# Reviewing a nanobody against a Bradyrhizobium AMP-binding enzyme

This site on an AMP-binding enzyme from Bradyrhizobium septentrionale poses a mixed chemical problem. Aliphatic and aromatic side chains share the surface with an acidic strand and a basic helix, so a binder has to cover nonpolar groups while accommodating charges of both signs.

Target sequence: MLLRHPAIAACAIYPLPSELGEDEVAAAVQLRPGHALEAIDVVKHCEGQIAHFAIPRFVRIVTEMPLTENGKIRKVVLRDAGMTADIWDREAAGYKPRR

Starting nanobody: QVQLQESGGGLVQAGGSLRLSCAASGTVDIILVGGWYRQAPGKERELVAGINRRGSTEYADSVKGRFTISRDNAKNTVYLQMNSLKPEDTAVYYCAVLASNIDEGGFWEFYWGQGTQVTVSS

A model of the two together, with the target as the first chain:
């Protein structure tokens, strides 16, 4: 599991094309009930834990994950939704992950 | 299913060299980000080196100039050349990759190896 955080119930990593058409790392994050976490805090959690190249550029906090009948995350649904308005882009926000 | 197999660890004298290999097998399509991590007893796991699909690299300050990460895309293998080894480099070294999986429609997932021991004696 890429992200281990006490506030995170589920996480999915998927490709999302940038403005230049290149796929970037996106993360959809579902929070545990009663917990709060901002998109920037997801990136901060990754700092020092994984390579900078693998830290998500795009973060989306979701209330529900699209699931299969077997309870697996349907990542194709996340990718096909594209750049939804609830996606936080750390590059547009000017945040650079710390080492 | 994707499986990572690390190899190349062992016992070496200080000042020596080792080359670690991490071969991804199974339904792996493309390694998007390769990485080597290490964990010494009683310490937290730390990033040692990373390499992206374009070949750009990053290193922990403690290994810069001594370690070189590289990749062979035809073999889906990530390497760590470790030169001028020090006793402080003693740890279990883990390969981890962000990779696409053919059976999952090319979706991205993070995979971890089982680890290989590197011991540097004085």
């Amino acid at each position: 599991m890429l992200l281990r955080h006490p506030a995170i119930a589920a996480c999915a990593i998927y490709p999302l094309p940038s403005e230049l058409g290149e796929d970037e790392v996106a993360a959809a994050v579902q929070l545990r009930p009663g917990h709060a976490l901002e998109a920037i805090d997801v990136v901060k959690h990754c700092e020092g834990q994984i390579a900078h190249f693998a830290i998500p550029r795009f973060v989306r906090i979701v209330t529900e994950m699209p699931l299969t009948e077997n309870g697996k995350i349907r990542k194709v649904v996340l990718r096909d939704a594209g750049m939804t308005a609830d996606i936080w882009d750390r590059e547009a926000a000017g945040y650079k992950p710390r080492r | 299913q994707v499986q990572l197999q690390e190899s190349g660890g062992g016992l070496v004298q200080a000042g020596g060299s080792l080359r670690l290999s991490c071969a991804a097998s199974g339904t792996v399509d493309i390694i998007l980000v390769g990485g080597w991590y290490r964990q010494a007893p009683g310490k937290e796991r730390e990033l040692v080196a990373g390499i992206n699909r374009r070949g750009s690299t990053e290193y922990a300050d403690s290994v810069k100039g001594r370690f070189t990460i590289s990749r062979d895309n035809a073999k889906n293998t990530v390497y760590l050349q470790m030169n001028s080894l020090k006793p402080e480099d003693t740890a279990v070294y883990y390969c981890a990759v962000l990779a696409s999986n053919i059976d999952e429609g090319g979706f991205w997932e993070f995979y971890w190896g089982q680890g290989t021991q590197v011991t540097v004696s004085s």

All structures and outcomes here are computed predictions, and binding has not been measured. Numbering runs sequentially along each chain, with no antibody scheme. Every change is in the binder, and each variant is compared with the baseline, the best design so far.

## Phe110Leu

Phe110Leu ranks lower than the starting design. In CDR3, Phe110 rests against target Leu2, Ile50 and Ala54, whereas the smaller leucine no longer reaches Ala54. Binder Leu98 picks up that contact, but CDR2 loses some of its hold on target Ala51 and Phe53. The ring may therefore help seat the wider interface.

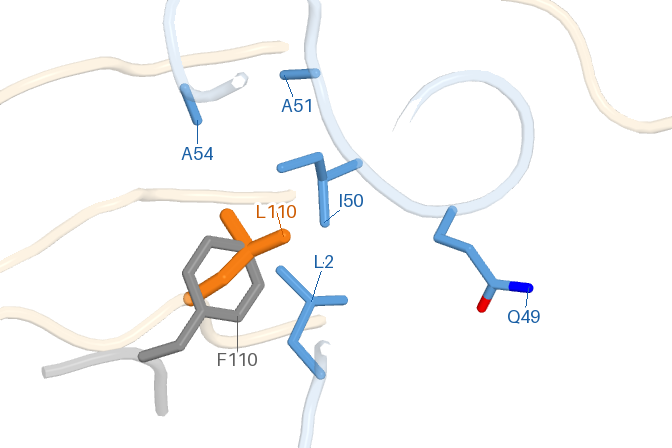
Phe110Leu, with the old side chain gray, the new one orange, and target Leu2, Ile50, Ala54 and neighbors blue. The close-ups each come from a single predicted structure, whose polar contacts are dashed; a bond that most other predictions lack is treated as absent in the text.

## Glu109Trp

The Glu109Trp variant also ranks lower. The CDR3 glutamate forms a salt bridge with Lys75 on the target's basic helix. Tryptophan lies against the same lysine, but packing apparently does not repay the lost charge pair.

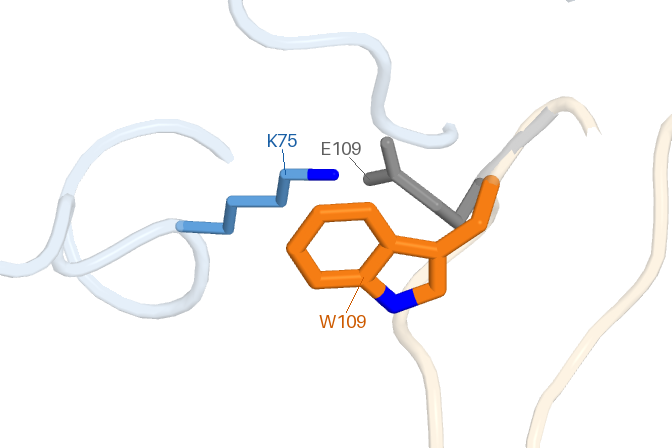
Glu109Trp beside target Lys75.

## Glu58Met + Phe107Trp + Trp108Asn

Together, Glu58Met + Phe107Trp + Trp108Asn rank far lower. In the baseline, Glu58 hydrogen-bonds to the backbone of target His52 and Phe53, Phe107 covers the basic helix, and Trp108 spans target Pro15 and Asp23 through Val25. The variant cannot be placed reliably, and the damage cannot be assigned to any one change.

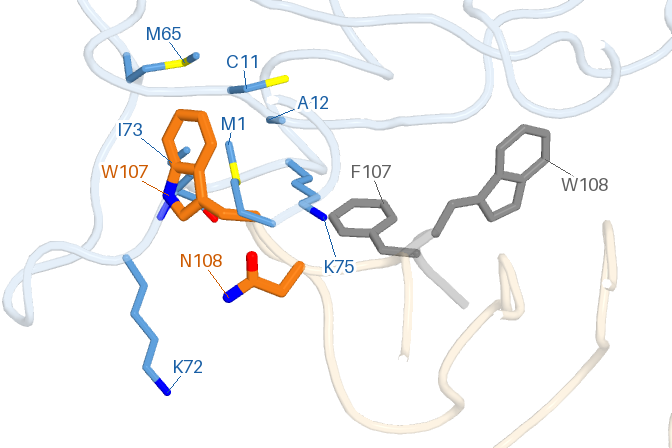
Trp108Asn and Phe107Trp overlaid on the earlier pose, near target Cys11, Ala12, Lys72 and Lys75.

## Ile51Leu + Leu98Phe

With Ile51Leu + Leu98Phe, the design ranks far lower. Ile51 in CDR2 only grazes target Phe53, as Leu98 in CDR3 does target Ile13, Val25 and Ala54. No dependable docking emerges after the changes. Crowding by the new ring is possible, but such light contacts do not explain the loss.

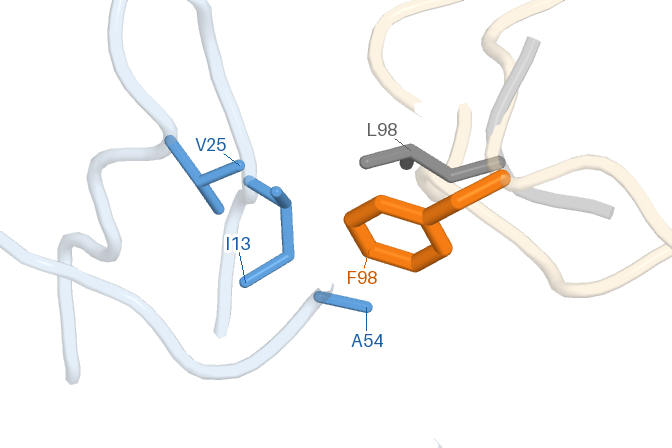
Leu98Phe among target Ile13, Val25 and Ala54.

## Arg54Tyr + Gly105Pro

Arg54Tyr + Gly105Pro ranks higher and becomes the baseline. In CDR2, the arginine's salt bridge to target Glu22 disappears, and tyrosine finds no consistent partner here. In CDR3, proline brushes target Arg79, where glycine has no lasting contact. These contacts do not account for the gain. Proline may stiffen the loop usefully, though neither change is tested alone.

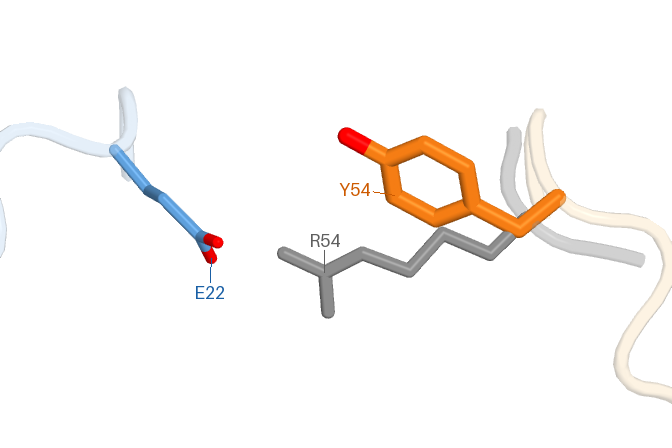
Arg54Tyr near target Glu22.

## Val33Met

Val33Met ranks far below the new baseline. The CDR1 valine sits against target Phe53 and Ala54. Methionine keeps both and extends to target Val25, but binder Ser56 and Glu58 lose their contacts with Phe53, including a hydrogen bond. The longer chain probably gains its reach at the expense of the CDR2 fit.

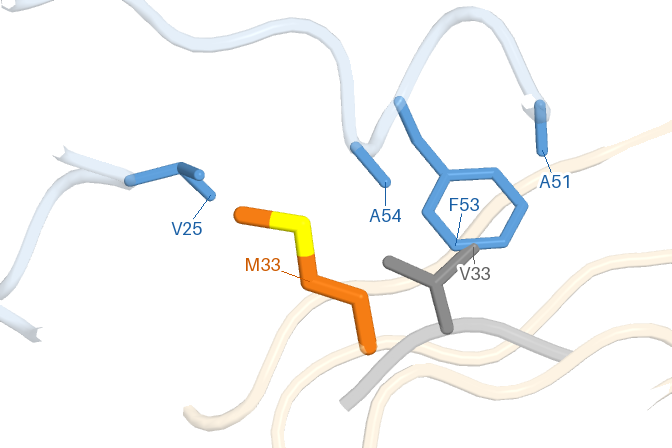
Val33Met with target Val25, Ala51, Phe53 and Ala54.

## Ser56Ala + Glu58Phe + Glu109Tyr

Combining Ser56Ala + Glu58Phe + Glu109Tyr lowers the rank sharply. The changes trim a serine lying against target Phe53 and remove the carboxylates that engage the target's His52 and Phe53 backbone and its Lys75. Losing these polar anchors is a plausible cause, but the modelled complex is too uncertain to show new contacts.

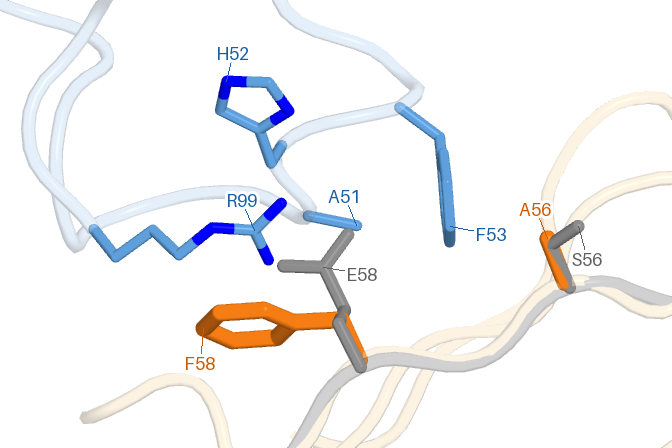
Glu58Phe and Ser56Ala superimposed on the earlier pose, with target Ala51, His52 and Phe53.

## Trp108Tyr

On its own, Trp108Tyr ranks lower. Tryptophan bridges the target segments Ile13 to Pro15 and Asp23 to Val25, while its backbone hydrogen-bonds to target Lys75. Tyrosine gains a main-chain hydrogen bond with Ile13 but gives up the second segment and the Lys75 bond. New contacts from binder Arg53, Tyr54 and Leu98 seem insufficient to compensate.

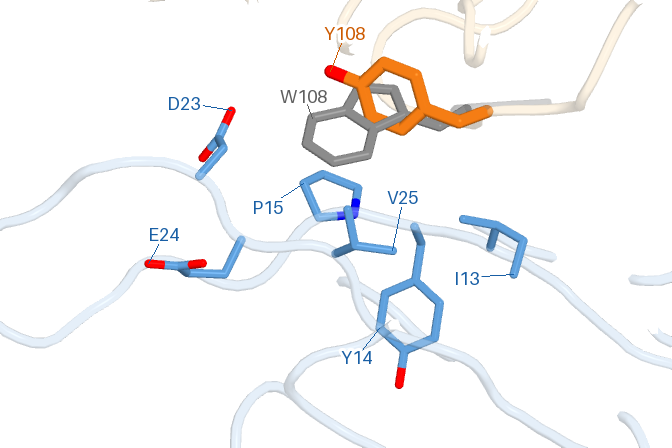
Trp108Tyr beside target Ile13 to Pro15 and Asp23 to Val25.

## Ile51Arg + Thr57Met + Phe107Asp

A much lower rank follows from Ile51Arg + Thr57Met + Phe107Asp. Both original CDR2 residues merely skim target Phe53, while Phe107 leans on target Lys75 and Val76. The variant has no trustworthy placement. Position 51 usually faces a nanobody's core, so arginine might disturb the fold, but this is conjecture.

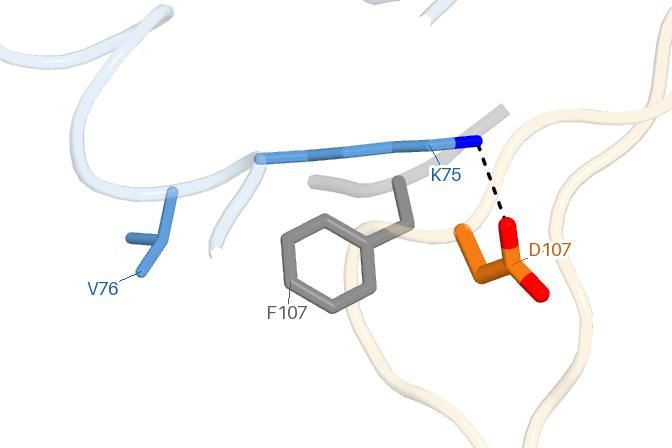
Phe107Asp next to target Lys75 and Val76.

## Val33Ser + Leu98Val + Gly106Asp

Val33Ser + Leu98Val + Gly106Asp ranks far lower. Ser33 loses target Ala54, Val98 falls short of target Ile13 and Val25, and binder Glu58 releases target Phe53. Asp106 adds a salt bridge to target Arg79, which apparently cannot offset the thinner nonpolar packing.

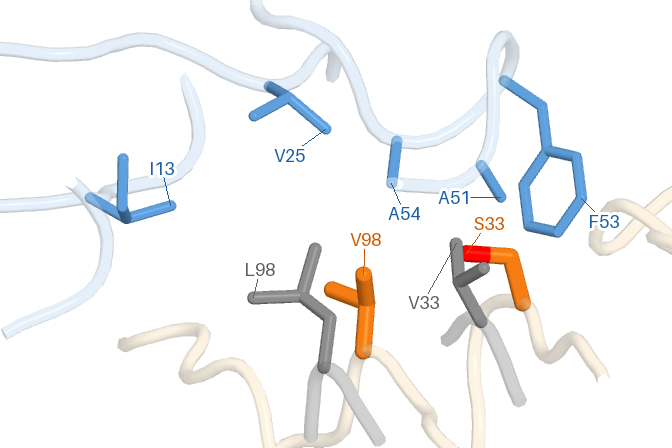
Val33Ser and Leu98Val with target Ile13, Val25, Phe53 and Ala54.

## Trp108Tyr + Glu109Asp

The pair Trp108Tyr + Glu109Asp ranks lower. Aspartate preserves the salt bridge to target Lys75. Tyrosine again bonds to the backbone of target Ile13, while losing target Asp23 through Val25 and the backbone bond to Lys75. Shortening the neighboring acid does not rescue it.

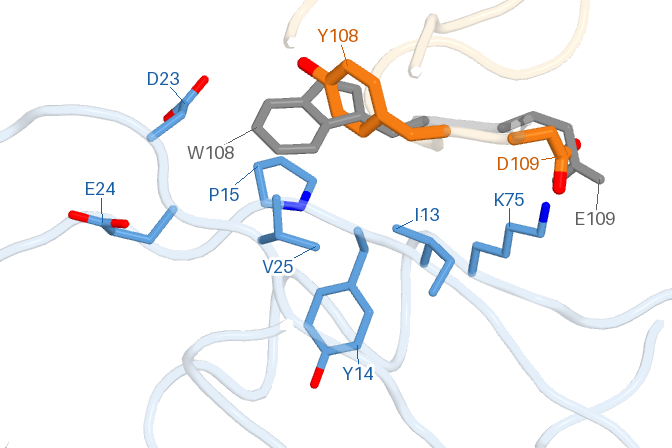
Trp108Tyr and Glu109Asp near target Ile13, Pro15, Val25 and Lys75.

## Glu58Val

Glu58Val alone sends the design far down in rank. Valine still touches target His52 and Phe53, but it loses target Ala51 and has no side-chain oxygen to accept hydrogen bonds. This suggests that the glutamate's value lies in satisfying exposed backbone NH groups at the start of the target helix.

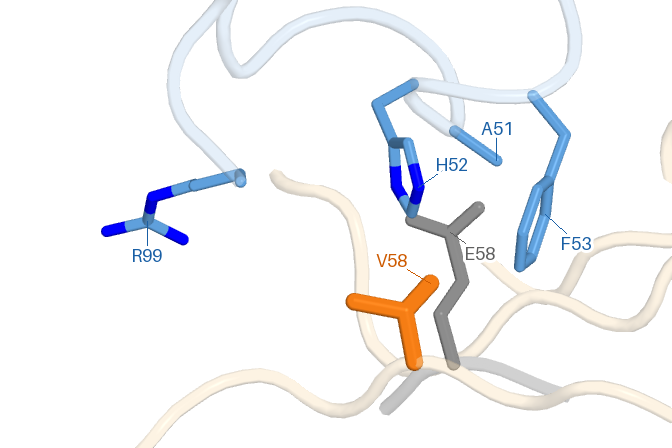
Glu58Val facing target Ala51, His52 and Phe53.

## Phe107Gly + Trp108Tyr + Glu109Asp

Phe107Gly + Trp108Tyr + Glu109Asp ranks higher, and all three changes carry forward. Glycine gives up the ring's packing on target Lys75 and Val76, and binder Pro105 now covers Val76. Tyr108 makes backbone hydrogen bonds to both target Ile13 and Lys75, while Asp109 keeps the salt bridge.

Because the other two changes rank lower without it, Phe107Gly makes the difference in this setting. Its small size and flexibility probably let the loop satisfy strand and helix at once.

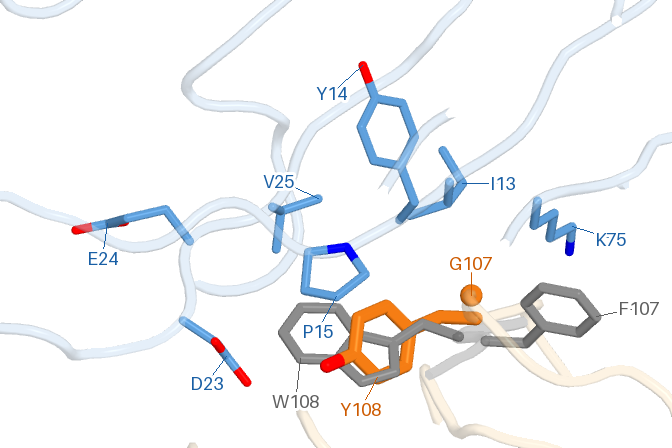
Trp108Tyr and Phe107Gly with target Ile13, Tyr14, Pro15 and Lys75.

## Leu32His

Leu32His raises the rank and joins the baseline. The CDR1 leucine makes only glancing contact with target Val25, whereas histidine settles against target Asp23. A compact polar ring plausibly suits this acidic edge better than a hydrocarbon does.

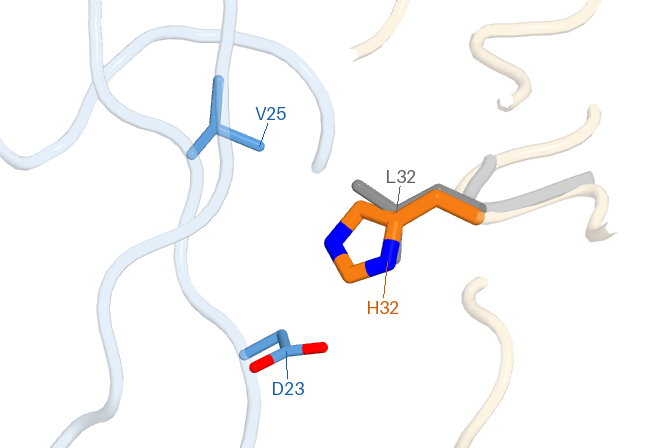
Leu32His near target Asp23 and Val25.

## His32Tyr + Tyr54Gly + Gly107Val

The variant His32Tyr + Tyr54Gly + Gly107Val ranks far lower. In the current baseline, Tyr54 lies on target Glu22 and hydrogen-bonds to the backbone of target Asp23. Neither Gly54 nor Tyr32 holds that edge. Val107 contacts target Lys75 and Val76, while binder Pro105 loses Val76. Either disturbance could contribute.

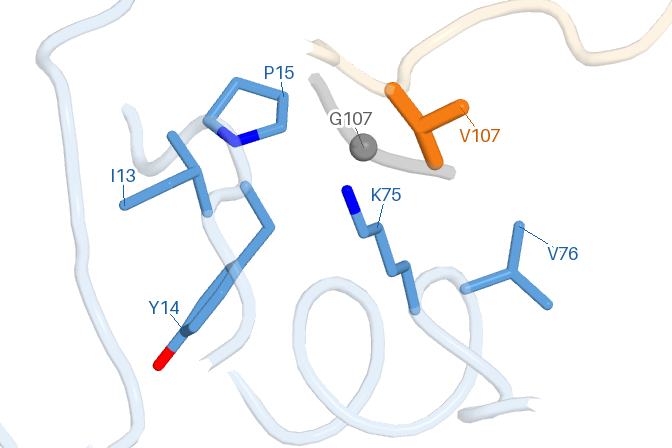
Gly107Val beside target Pro15, Lys75 and Val76.

## His32Phe + Gly50Phe

His32Phe + Gly50Phe ranks below the baseline. Phe32 loses target Asp23. In CDR2, Phe50 presses on target Phe53, which glycine scarcely reaches, and the binder shifts: framework Tyr37 moves its hydrogen bond from the backbone of target Ala51 to that of His52. The added bulk may force a less favorable seating.

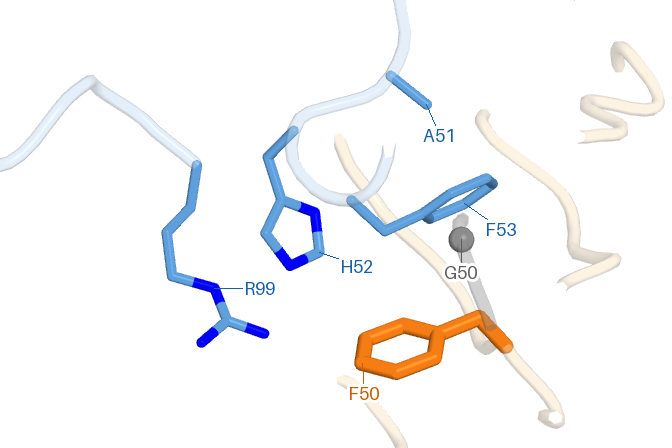
Gly50Phe with target Ala51, His52 and Phe53.

## Asp109Pro

With Asp109Pro, the rank drops steeply. The salt bridge to target Lys75 vanishes, along with binder Tyr108's backbone bond to that lysine and Phe110's contact with target Ala54. Proline likely distorts the loop as well as removing its charge.

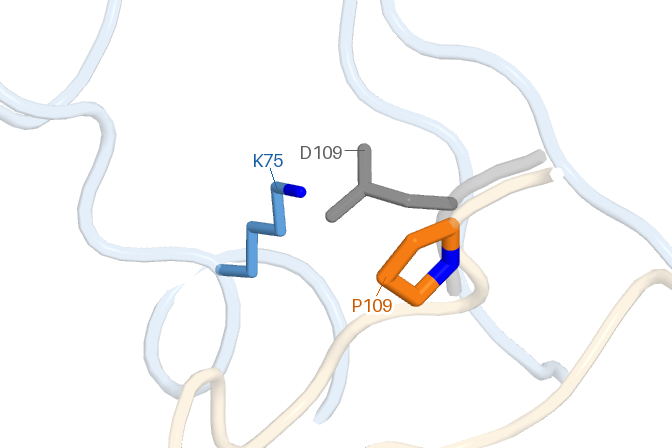
Asp109Pro next to target Lys75.

## Tyr54Val + Ser56Thr

Tyr54Val + Ser56Thr ranks lower. Threonine maintains the serine's contact with target Phe53, but valine loses target Glu22 and Asp23. Binder His32 and Arg53 also let go of Asp23, the latter breaking a salt bridge. This hints that Tyr54 supports its neighbors, although the changes are not separated.

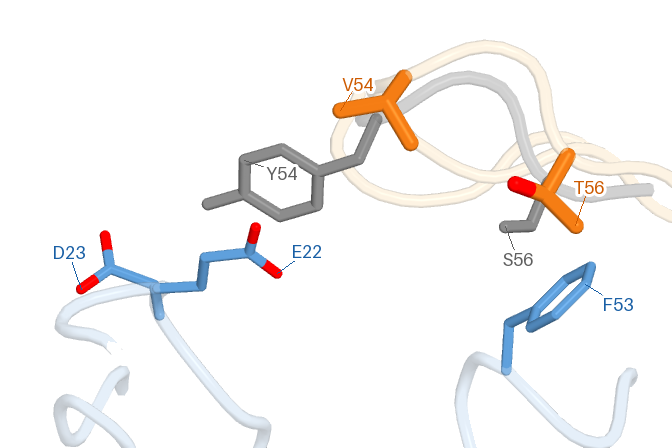
Tyr54Val and Ser56Thr with target Glu22, Asp23 and Phe53.

## His32Leu + Tyr54Gly + Asp109Glu

Taken together, His32Leu + Tyr54Gly + Asp109Glu rank lower. Glutamate retains the salt bridge to target Lys75. The likelier cost is at the acidic edge, where Leu32 and Gly54 no longer engage and binder Arg53 loses its pairing with target Asp23.

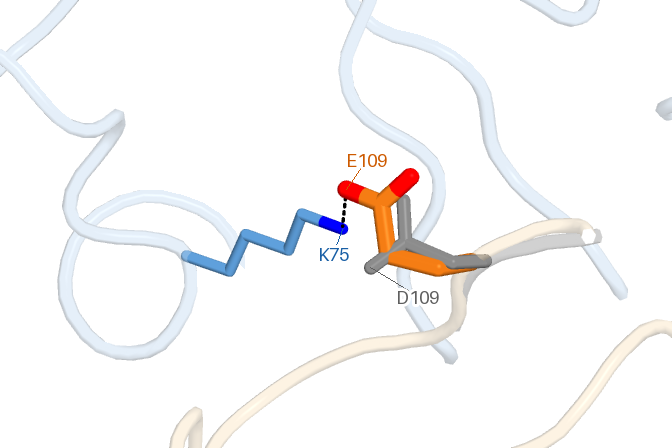
Asp109Glu beside target Lys75.

## Leu32His + Arg54Tyr + Gly105Pro + Phe107Gly + Trp108Tyr + Glu109Asp

The best design carries these six changes, ranks far higher than the start and has a confidently predicted interface.

Final sequence: QVQLQESGGGLVQAGGSLRLSCAASGTVDIIHVGGWYRQAPGKERELVAGINRYGSTEYADSVKGRFTISRDNAKNTVYLQMNSLKPEDTAVYYCAVLASNIDEPGGYDFYWGQGTQVTVSS

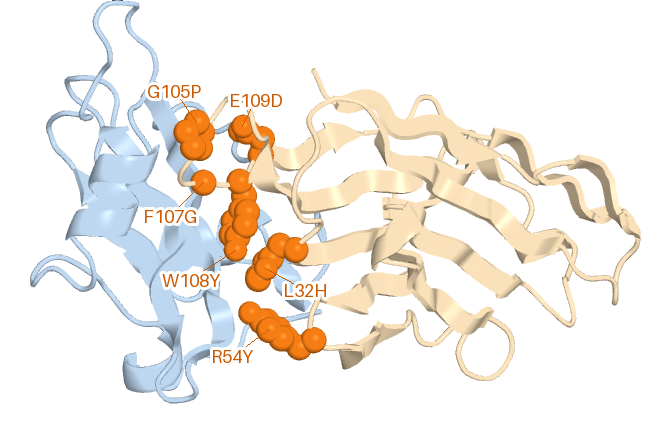
The whole complex, with the target pale blue, the binder pale orange and the changed side chains as orange spheres.

## What the target wants

Around target Ile50 to Ala54, the predictions favor a compact Val33, an aromatic Phe110 and a Glu58 that accepts hydrogen bonds from the backbone. Framework Tyr37 and Leu47 also contact this patch but are untested.

At target Ile13 and Lys75, they favor an acid at binder position 109 and a CDR3 backbone that bonds to both, with Tyr108 paying off only alongside Gly107. At target Glu22 and Asp23, the preferred binder set is a polar His32, a basic Arg53 and a hydrogen-bonding Tyr54.

The predictions argue against lengthening Val33, shrinking Phe110 or removing the acid at 58 or 109. Added bulk at binder positions 50 and 98 and small residues at 54 also look unfavorable, though only in combined changes. A new contact is generally a poor trade when it displaces existing hydrogen bonds to the target's backbone.